Biochemist: The target is a bacteriocin immunity protein from Lactobacillaceae.

Target sequence: MTFKKPDADWLHDSLSELLSNNIISDTEKSIFVSAKKALEKTKNDRSVVSLLKSQLTPLAINQKLTAVSVQFFNELSQRYIGPTGIGGRDVLFNI

Starting binder: SRQEIRIRADGNRFEVEIDGNRVRARARLRDGREFERDARVPRSFRFSRDFRYKYDPEQGLLWITFRDRRGNYVLIFFDLRRLRAYVIYIPN

Here is the predicted structure of the unmutated complex.
Amino acid sequence: MTFKKPDADWLHDSLSELLSNNIISDTEKSIFVSAKKALEKTKNDRSVVSLLKSQLTPLAINQKLTAVSVQFFNELSQRYIGPTGIGGRDVLFNI
Amino acid sequence: SRQEIRIRADGNRFEVEIDGNRVRARARLRDGREFERDARVPRSFRFSRDFRYKYDPEQGLLWITFRDRRGNYVLIFFDLRRLRAYVIYIPN
Repeated sequence: MTFKKPDADWLHDSLSELLSNNIISDTEKSIFVSAKKALEKTKNDRSVVSLLKSQLTPLAINQKLTAVSVQFFNELSQRYIGPTGIGGRDVLFNI
Repeated sequence: SRQEIRIRADGNRFEVEIDGNRVRARARLRDGREFERDARVPRSFRFSRDFRYKYDPEQGLLWITFRDRRGNYVLIFFDLRRLRAYVIYIPN
């Protein structure tokens, strides 16, 4: 499925990959399934991201994300900057 | 204000240097591999000396959490399997 928007296509691909080939918690699975369905129905990636951020932020703060979900959460925050609860700019340097 | 945090876990060394709003997260693994992340957070964020951390050896993650008086967070993650550090700002 393609949305003709690079970030929306990335979001859909990432949610599909997280659900297919990774060990994630039941809570994470429920969040990602709902987000993927909402993205496919509405095609509104910013609305889906707003919900994802609100649901994932408590898990991140409480150290309850799996490693693949941490990677996803970080990438989500870099692509979707704004007042959705992950608004800080991260200046890209080394790794 | 400047502070430095040093954490050791499973023979690995983790250092976080904070200078004002600049954060430098560095890891040196037991086997000699190293990785780092240098980032800036909003200038209004005040790093407290009261931070929390958790080491998860099963996932290969070290979590460090700062919360300011306004309820904003800075999260620092060291992912030992992917050899990446992350610095994430979460506004209240």

Structural biologist: All structures and binding effects here are predictions from modelled interfaces, not measurements.

Biochemist: The starting binder is our template. What does R37A/Q59T do to it?

Structural biologist: Binder Arg37, on strand 4, grazes target Gln78 and Asn94, while loop residue Gln59 rests against target Thr66 and hydrogen-bonds to the Ala67 backbone. The candidate ranks far worse. No reliable pose emerges. Threonine may be too short to reach that backbone, though either mutation could be responsible.

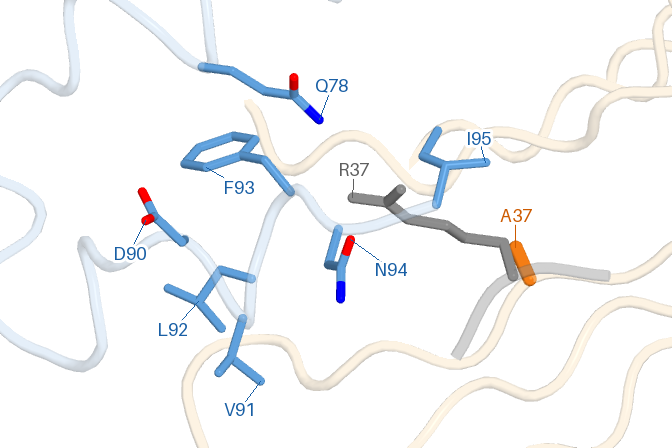
R37A is shown with the old side chain gray, the new one orange, and target residues, including Gln78 and Asn94, blue. Each close-up shows one of several predicted models, with close polar atoms joined by dashes; the text follows the consensus of the predictions, so the two can differ.

Biochemist: What about Y53H/R82L?

Structural biologist: Binder Tyr53, on strand 5, brushes target Gln63, and Arg82, in a loop, contacts target Val68 and hydrogen-bonds to Gln71. The prediction is about level, so the template stays. His53 keeps the light contact and Leu82 leans on target Gln71, suggesting that the hydrogen bond is dispensable.

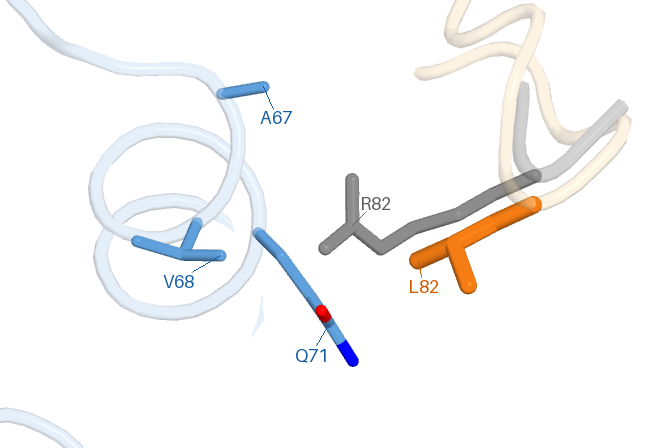
R82L is shown beside target Ala67, Val68 and Gln71.

Biochemist: And Q59L/R82N/I88S?

Structural biologist: Along with those two loop residues, this replaces binder Ile88, which lies on strand 8 against target Phe73 and Asn74. It comes out far behind in the prediction. The binder sits differently: Leu59 meets target Lys53, Asn82 has no stable partner, and Ser88 touches target Gln63 and hydrogen-bonds to the Ala60 and Ile61 backbones. Losing hydrophobic packing and loop contacts together probably undoes the original fit.

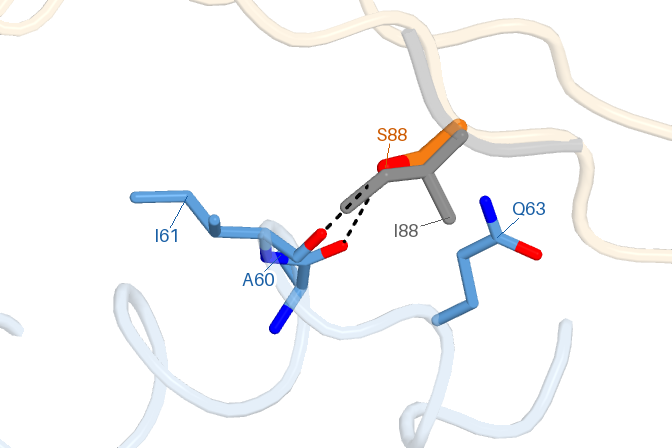
I88S appears near target Ala60, Ile61 and Gln63, with the old binder overlaid on the new pose.

Biochemist: How does F77I/R84E/Y89F fare?

Structural biologist: Binder Phe77, on strand 7, covers target Val70, while Arg84 and Tyr89 on strand 8 make no lasting contact. This one ranks far worse, and its placement is uncertain. Isoleucine may cover the valine less well than a ring does, but the charge reversal or lost hydroxyl could also matter.

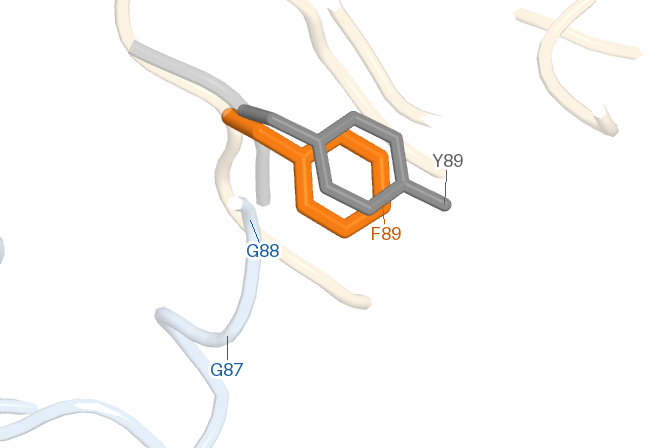
Y89F appears near target Gly87 and Gly88, with the candidate overlaid on the template's pose.

Biochemist: What happens with R40V/R52L?

Structural biologist: Binder Arg40, on strand 4, has no regular partner, and Arg52, on strand 5, hydrogen-bonds to the backbone of target Ile61. The ranking hardly moves, and the template is kept. Val40 skims target Leu92 and Phe93, while Leu52 loses contact. The arginine's bond apparently adds little, unless the new contacts offset its loss.

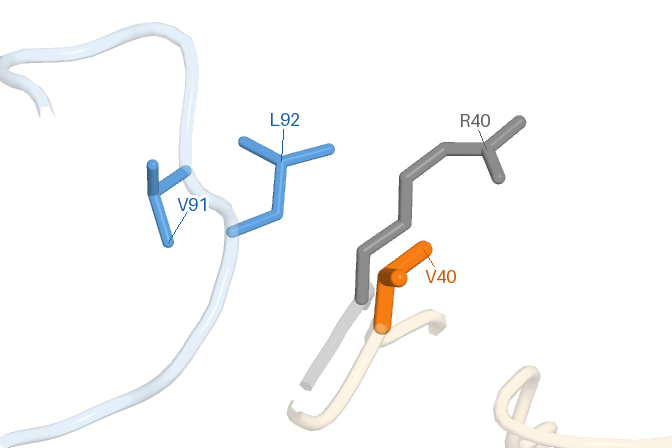
R40V is shown with target Val91 and Leu92.

Biochemist: And Y86T/P91L?

Structural biologist: Binder Tyr86, on strand 8, spans target Val70, Gln71 and Asn74, and loop residue Pro91 just reaches target Gly88. The candidate ranks worse. Thr86 only grazes target Asn74 and Gln78, and Leu91 brushes the target around Gly88. The binder shifts, gaining contacts with target Ala67 and Asn94 but losing hydrogen bonds from its own Arg52 and Gln59. Threonine probably cannot replace the ring's broad packing.

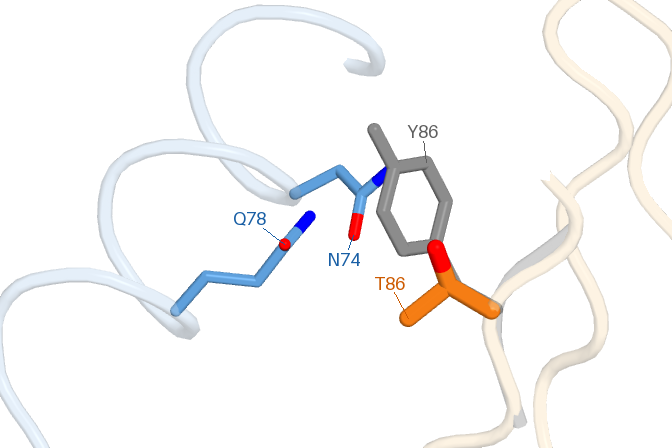
Y86T appears near target Asn74 and Gln78, with the old binder overlaid on the new pose.

Biochemist: What does T65V/L75E do?

Structural biologist: Binder Thr65, on strand 6, lightly touches target Ile61 and Gln63, and Leu75, on strand 7, sits against target Ala60. The pair comes out far behind, without a dependable pose. I suspect the glutamate, because burying a charge against a nonpolar patch is costly.

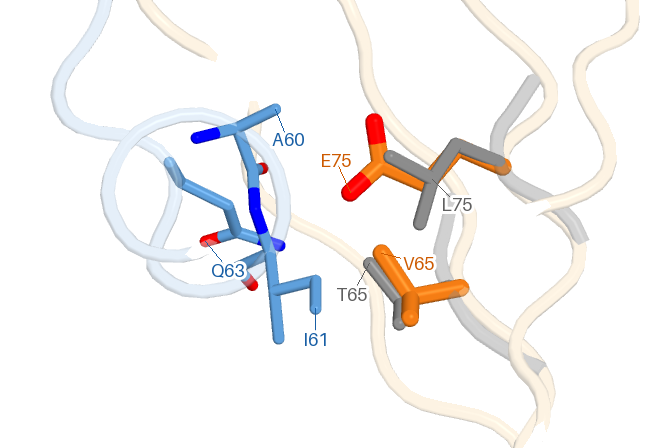
T65V/L75E is overlaid on the template's pose beside target Ala60, Ile61 and Gln63.

Biochemist: How about L75I/Y86Q/I90Q?

Structural biologist: Besides binder Leu75 and Tyr86, this changes Ile90, which nestles among target Thr57, Ile61 and Phe73 from strand 8. It ranks far worse. The model finds no convincing arrangement, plausibly because two polar glutamines strip away much of the sheet's hydrophobic surface.

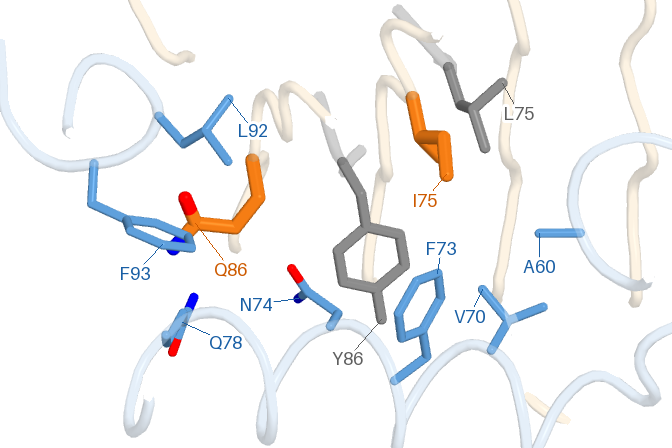
L75I/Y86Q is shown with target residues including Ala60, Val70, Phe73 and Asn74.

Biochemist: And T65V/P91D?

Structural biologist: Both binder residues make only glancing contacts, Thr65 with target Ile61 and Gln63, and Pro91 with target Gly88. This candidate comes out ahead and becomes the template. Asp91 forms a salt bridge with target Lys53 and lies against Leu92. Val65 touches what threonine did, and a shift takes binder Trp63 off target Ala60 and Val70. The charge pair may explain the gain, though neither mutation appears alone. Valine's acceptance here also strengthens the case against L75E.

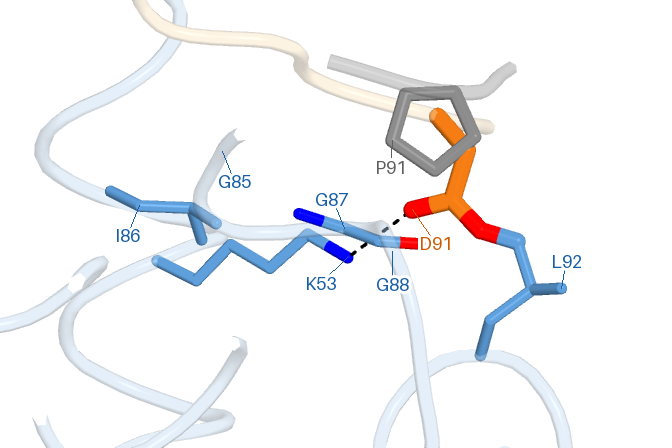
P91D is shown with target residues including Lys53, Gly88 and Leu92.

Biochemist: What does L75M/F77Y/Y86F do to this template?

Structural biologist: Binder Leu75 contacts target Ala60, Phe77 meets target Val70, and Tyr86 now covers target Val70 and Asn74. The result ranks far worse. Met75 and Tyr77 keep their partners, while Phe86 lies on target Gln71 and Asn74. As the pose shifts, binder Gln59 leaves target Thr66, and Arg82 loses its bond to target Gln71. This patch seems sensitive to exact shape, even with conservative mutations.

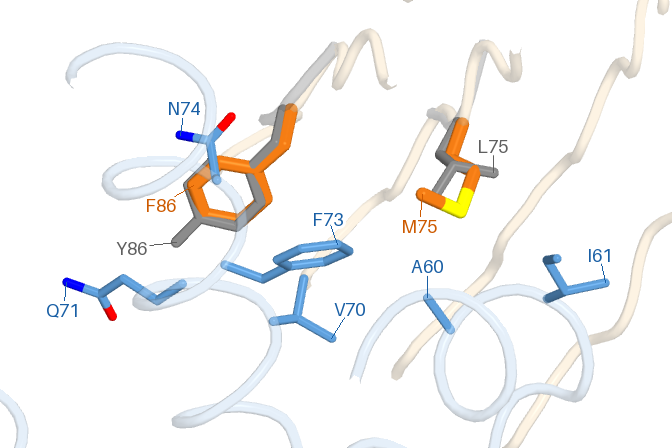
L75M/Y86F is shown with target residues including Ala60, Val70, Gln71 and Asn74.

Biochemist: What about I90F/D91Y?

Structural biologist: Binder Ile90 touches target Thr57 and Phe73, and Asp91 holds the salt bridge. The prediction puts this candidate far behind. In a shifted pose, Phe90 trades target Phe73 for Ile61, and Tyr91 merely skims the target around Gly88, although binder Trp63 picks up target Lys64 and Val70. Added bulk, lost charge or both could be the cause.

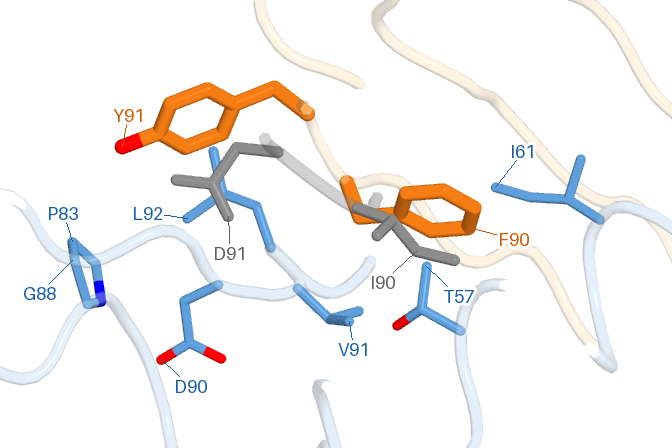
I90F/D91Y is shown with target residues including Thr57, Ile61, Pro83 and Gly88.

Biochemist: And K54W/L61S/W63G?

Structural biologist: Binder Lys54 on strand 5 and Trp63 on strand 6 both press against target Gln63, while binder Leu61 meets target Ala67. This ranks far worse, with no trustworthy pose. Serine and glycine remove packing surface, glycine may weaken the strand, and the new tryptophan might crowd the site.

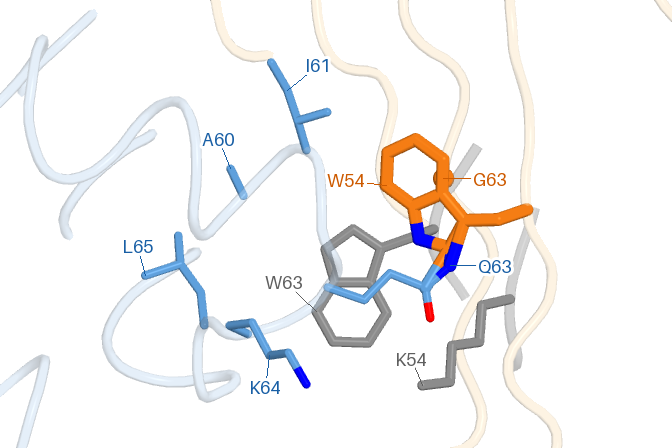
K54W/W63G is shown with target Ala60, Ile61, Gln63, Lys64 and Leu65.

Biochemist: How does E4D/Y89L compare?

Structural biologist: Binder Glu4, on strand 1, has no stable contact, but in this template Tyr89 lies over target Gly87 and Gly88, bonding backbone to backbone with Gly87. The candidate comes out behind. Leu89 only grazes target Ser77, the pose moves, and the salt bridge to target Lys53 breaks. A flat ring may suit that glycine-rich stretch better than a branched chain.

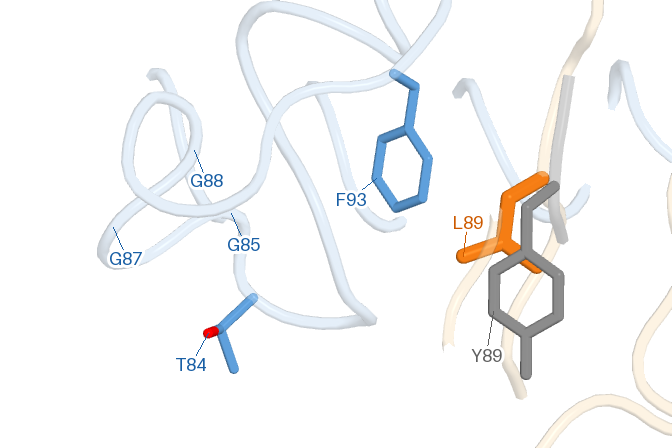
Y89L is shown with target Thr84, Gly85, Gly87, Gly88 and Phe93.

Biochemist: What happens with W63Q/Y73H?

Structural biologist: Binder Trp63 rests on target Gln63, and Tyr73, on strand 7, on target Ile61. The pair ranks better, giving a new template. Both contacts persist, and binder Gln63 adds a backbone hydrogen bond with target Gln63. With the accompanying shift, binder Arg37 bonds to the target Ile95 backbone and Ile90 regains target Ile61. Smaller polar residues may let the sheet settle more comfortably. The salt bridge is lost, so it appears not to be essential.

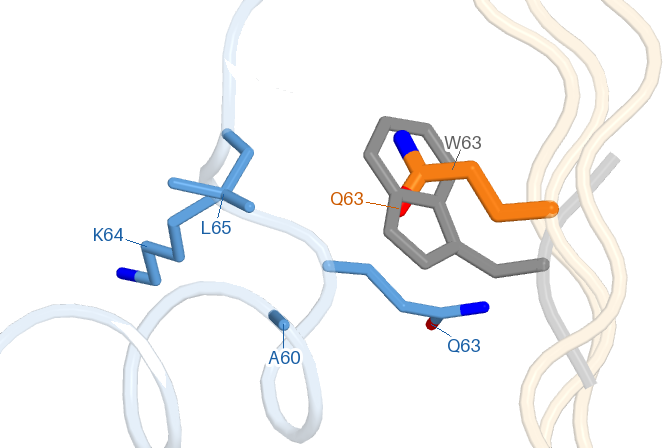
W63Q is shown with target Ala60, Gln63, Lys64 and Leu65.

Biochemist: And Y53R/D56S/L80A?

Structural biologist: Binder Tyr53 brushes target Gln63, while Asp56 on strand 5 and Leu80 in a loop have no consistent partners. This comes out ahead, and all three mutations join the template. The new residues touch no more than the old ones, so their contacts don't explain the gain. The effect may be indirect: the pose shifts and binder Arg52 gains a backbone hydrogen bond with target Gln63, although binder Arg37 and Arg40 let go of target Ile95.

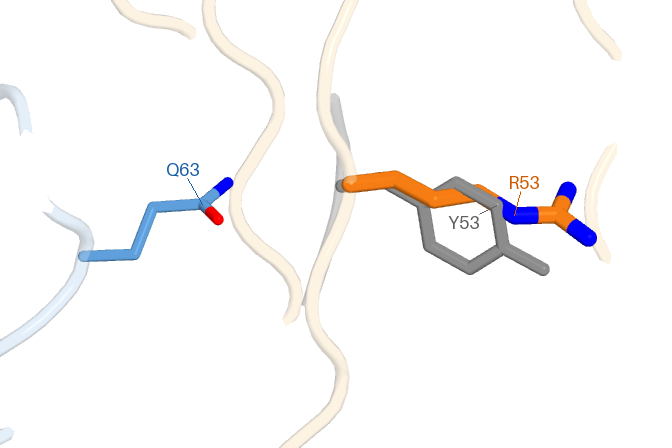
Y53R appears near target Gln63, with the old binder overlaid on the new pose.

Biochemist: What about E36D/D38K?

Structural biologist: On binder strand 4, Glu36 just reaches target Phe93 and Asp38 has no lasting contact. The ranking is essentially unchanged, so the template stands. Asp36 loses touch, Lys38 grazes target Ile95, and a shift gives binder Arg52 another hydrogen bond to target Gln63. Both mutated positions seem peripheral.

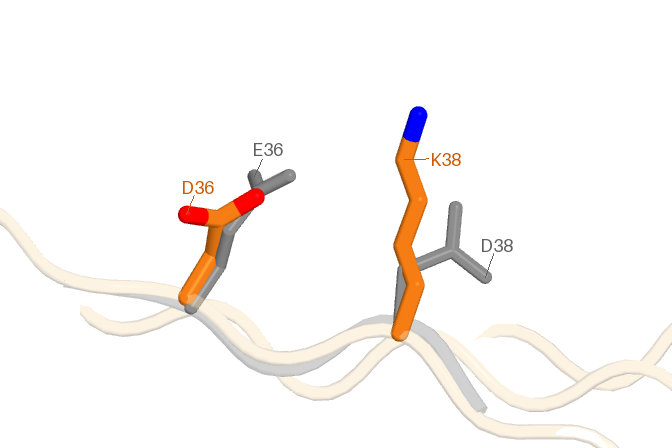
E36D/D38K is shown with the old binder overlaid on the new pose and no target residue close enough to draw.

Biochemist: Which design is best overall?

Structural biologist: The one carrying Y53R/D56S/W63Q/T65V/Y73H/L80A/P91D. It ranks far better than the start, and its interface is predicted with confidence.

Final sequence: SRQEIRIRADGNRFEVEIDGNRVRARARLRDGREFERDARVPRSFRFSRDFRRKYSPEQGLLQIVFRDRRGNHVLIFFDARRLRAYVIYIDN

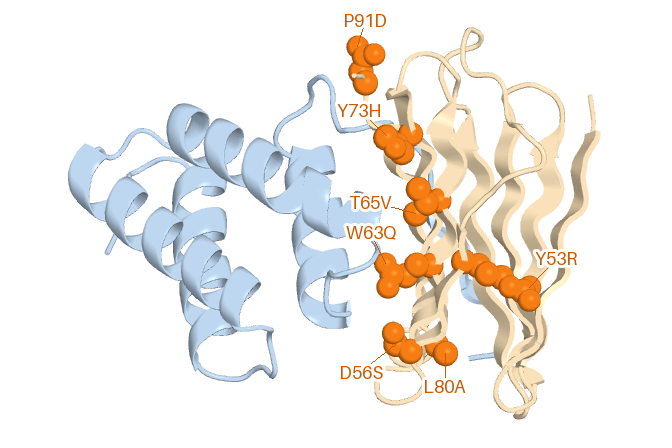
The final complex shows the target in pale blue and the binder in pale orange, with mutated side chains as orange spheres.

Biochemist: So what does this target want from a binder?

Structural biologist: The predictions favor a hydrophobic sheet face against the target's helices. That means aliphatic binder residues, with Leu75 on target Ala60 and Ile61, Ile88 on target Phe73 and Asn74, and Ile90 on target Thr57 and Ile61. Beside them, the binder's aromatic Phe77 and Tyr86 cover target Val70.

Around that core, they favor hydrogen bonds from binder Arg52, Lys54 and Gln63 to target Gln63, and from binder Gln59 to the target Ala67 backbone. Binder Leu61, Val65 and His73 add packing, and Tyr89 and Asp91 look worth keeping. The arginines at binder positions 52 and 82 appear replaceable.

They disfavor charged or polar replacements in the core, reshaping it even conservatively, and cutting strand 6 residues down to serine and glycine. Because the mutations come in groups, each single-position preference remains an inference.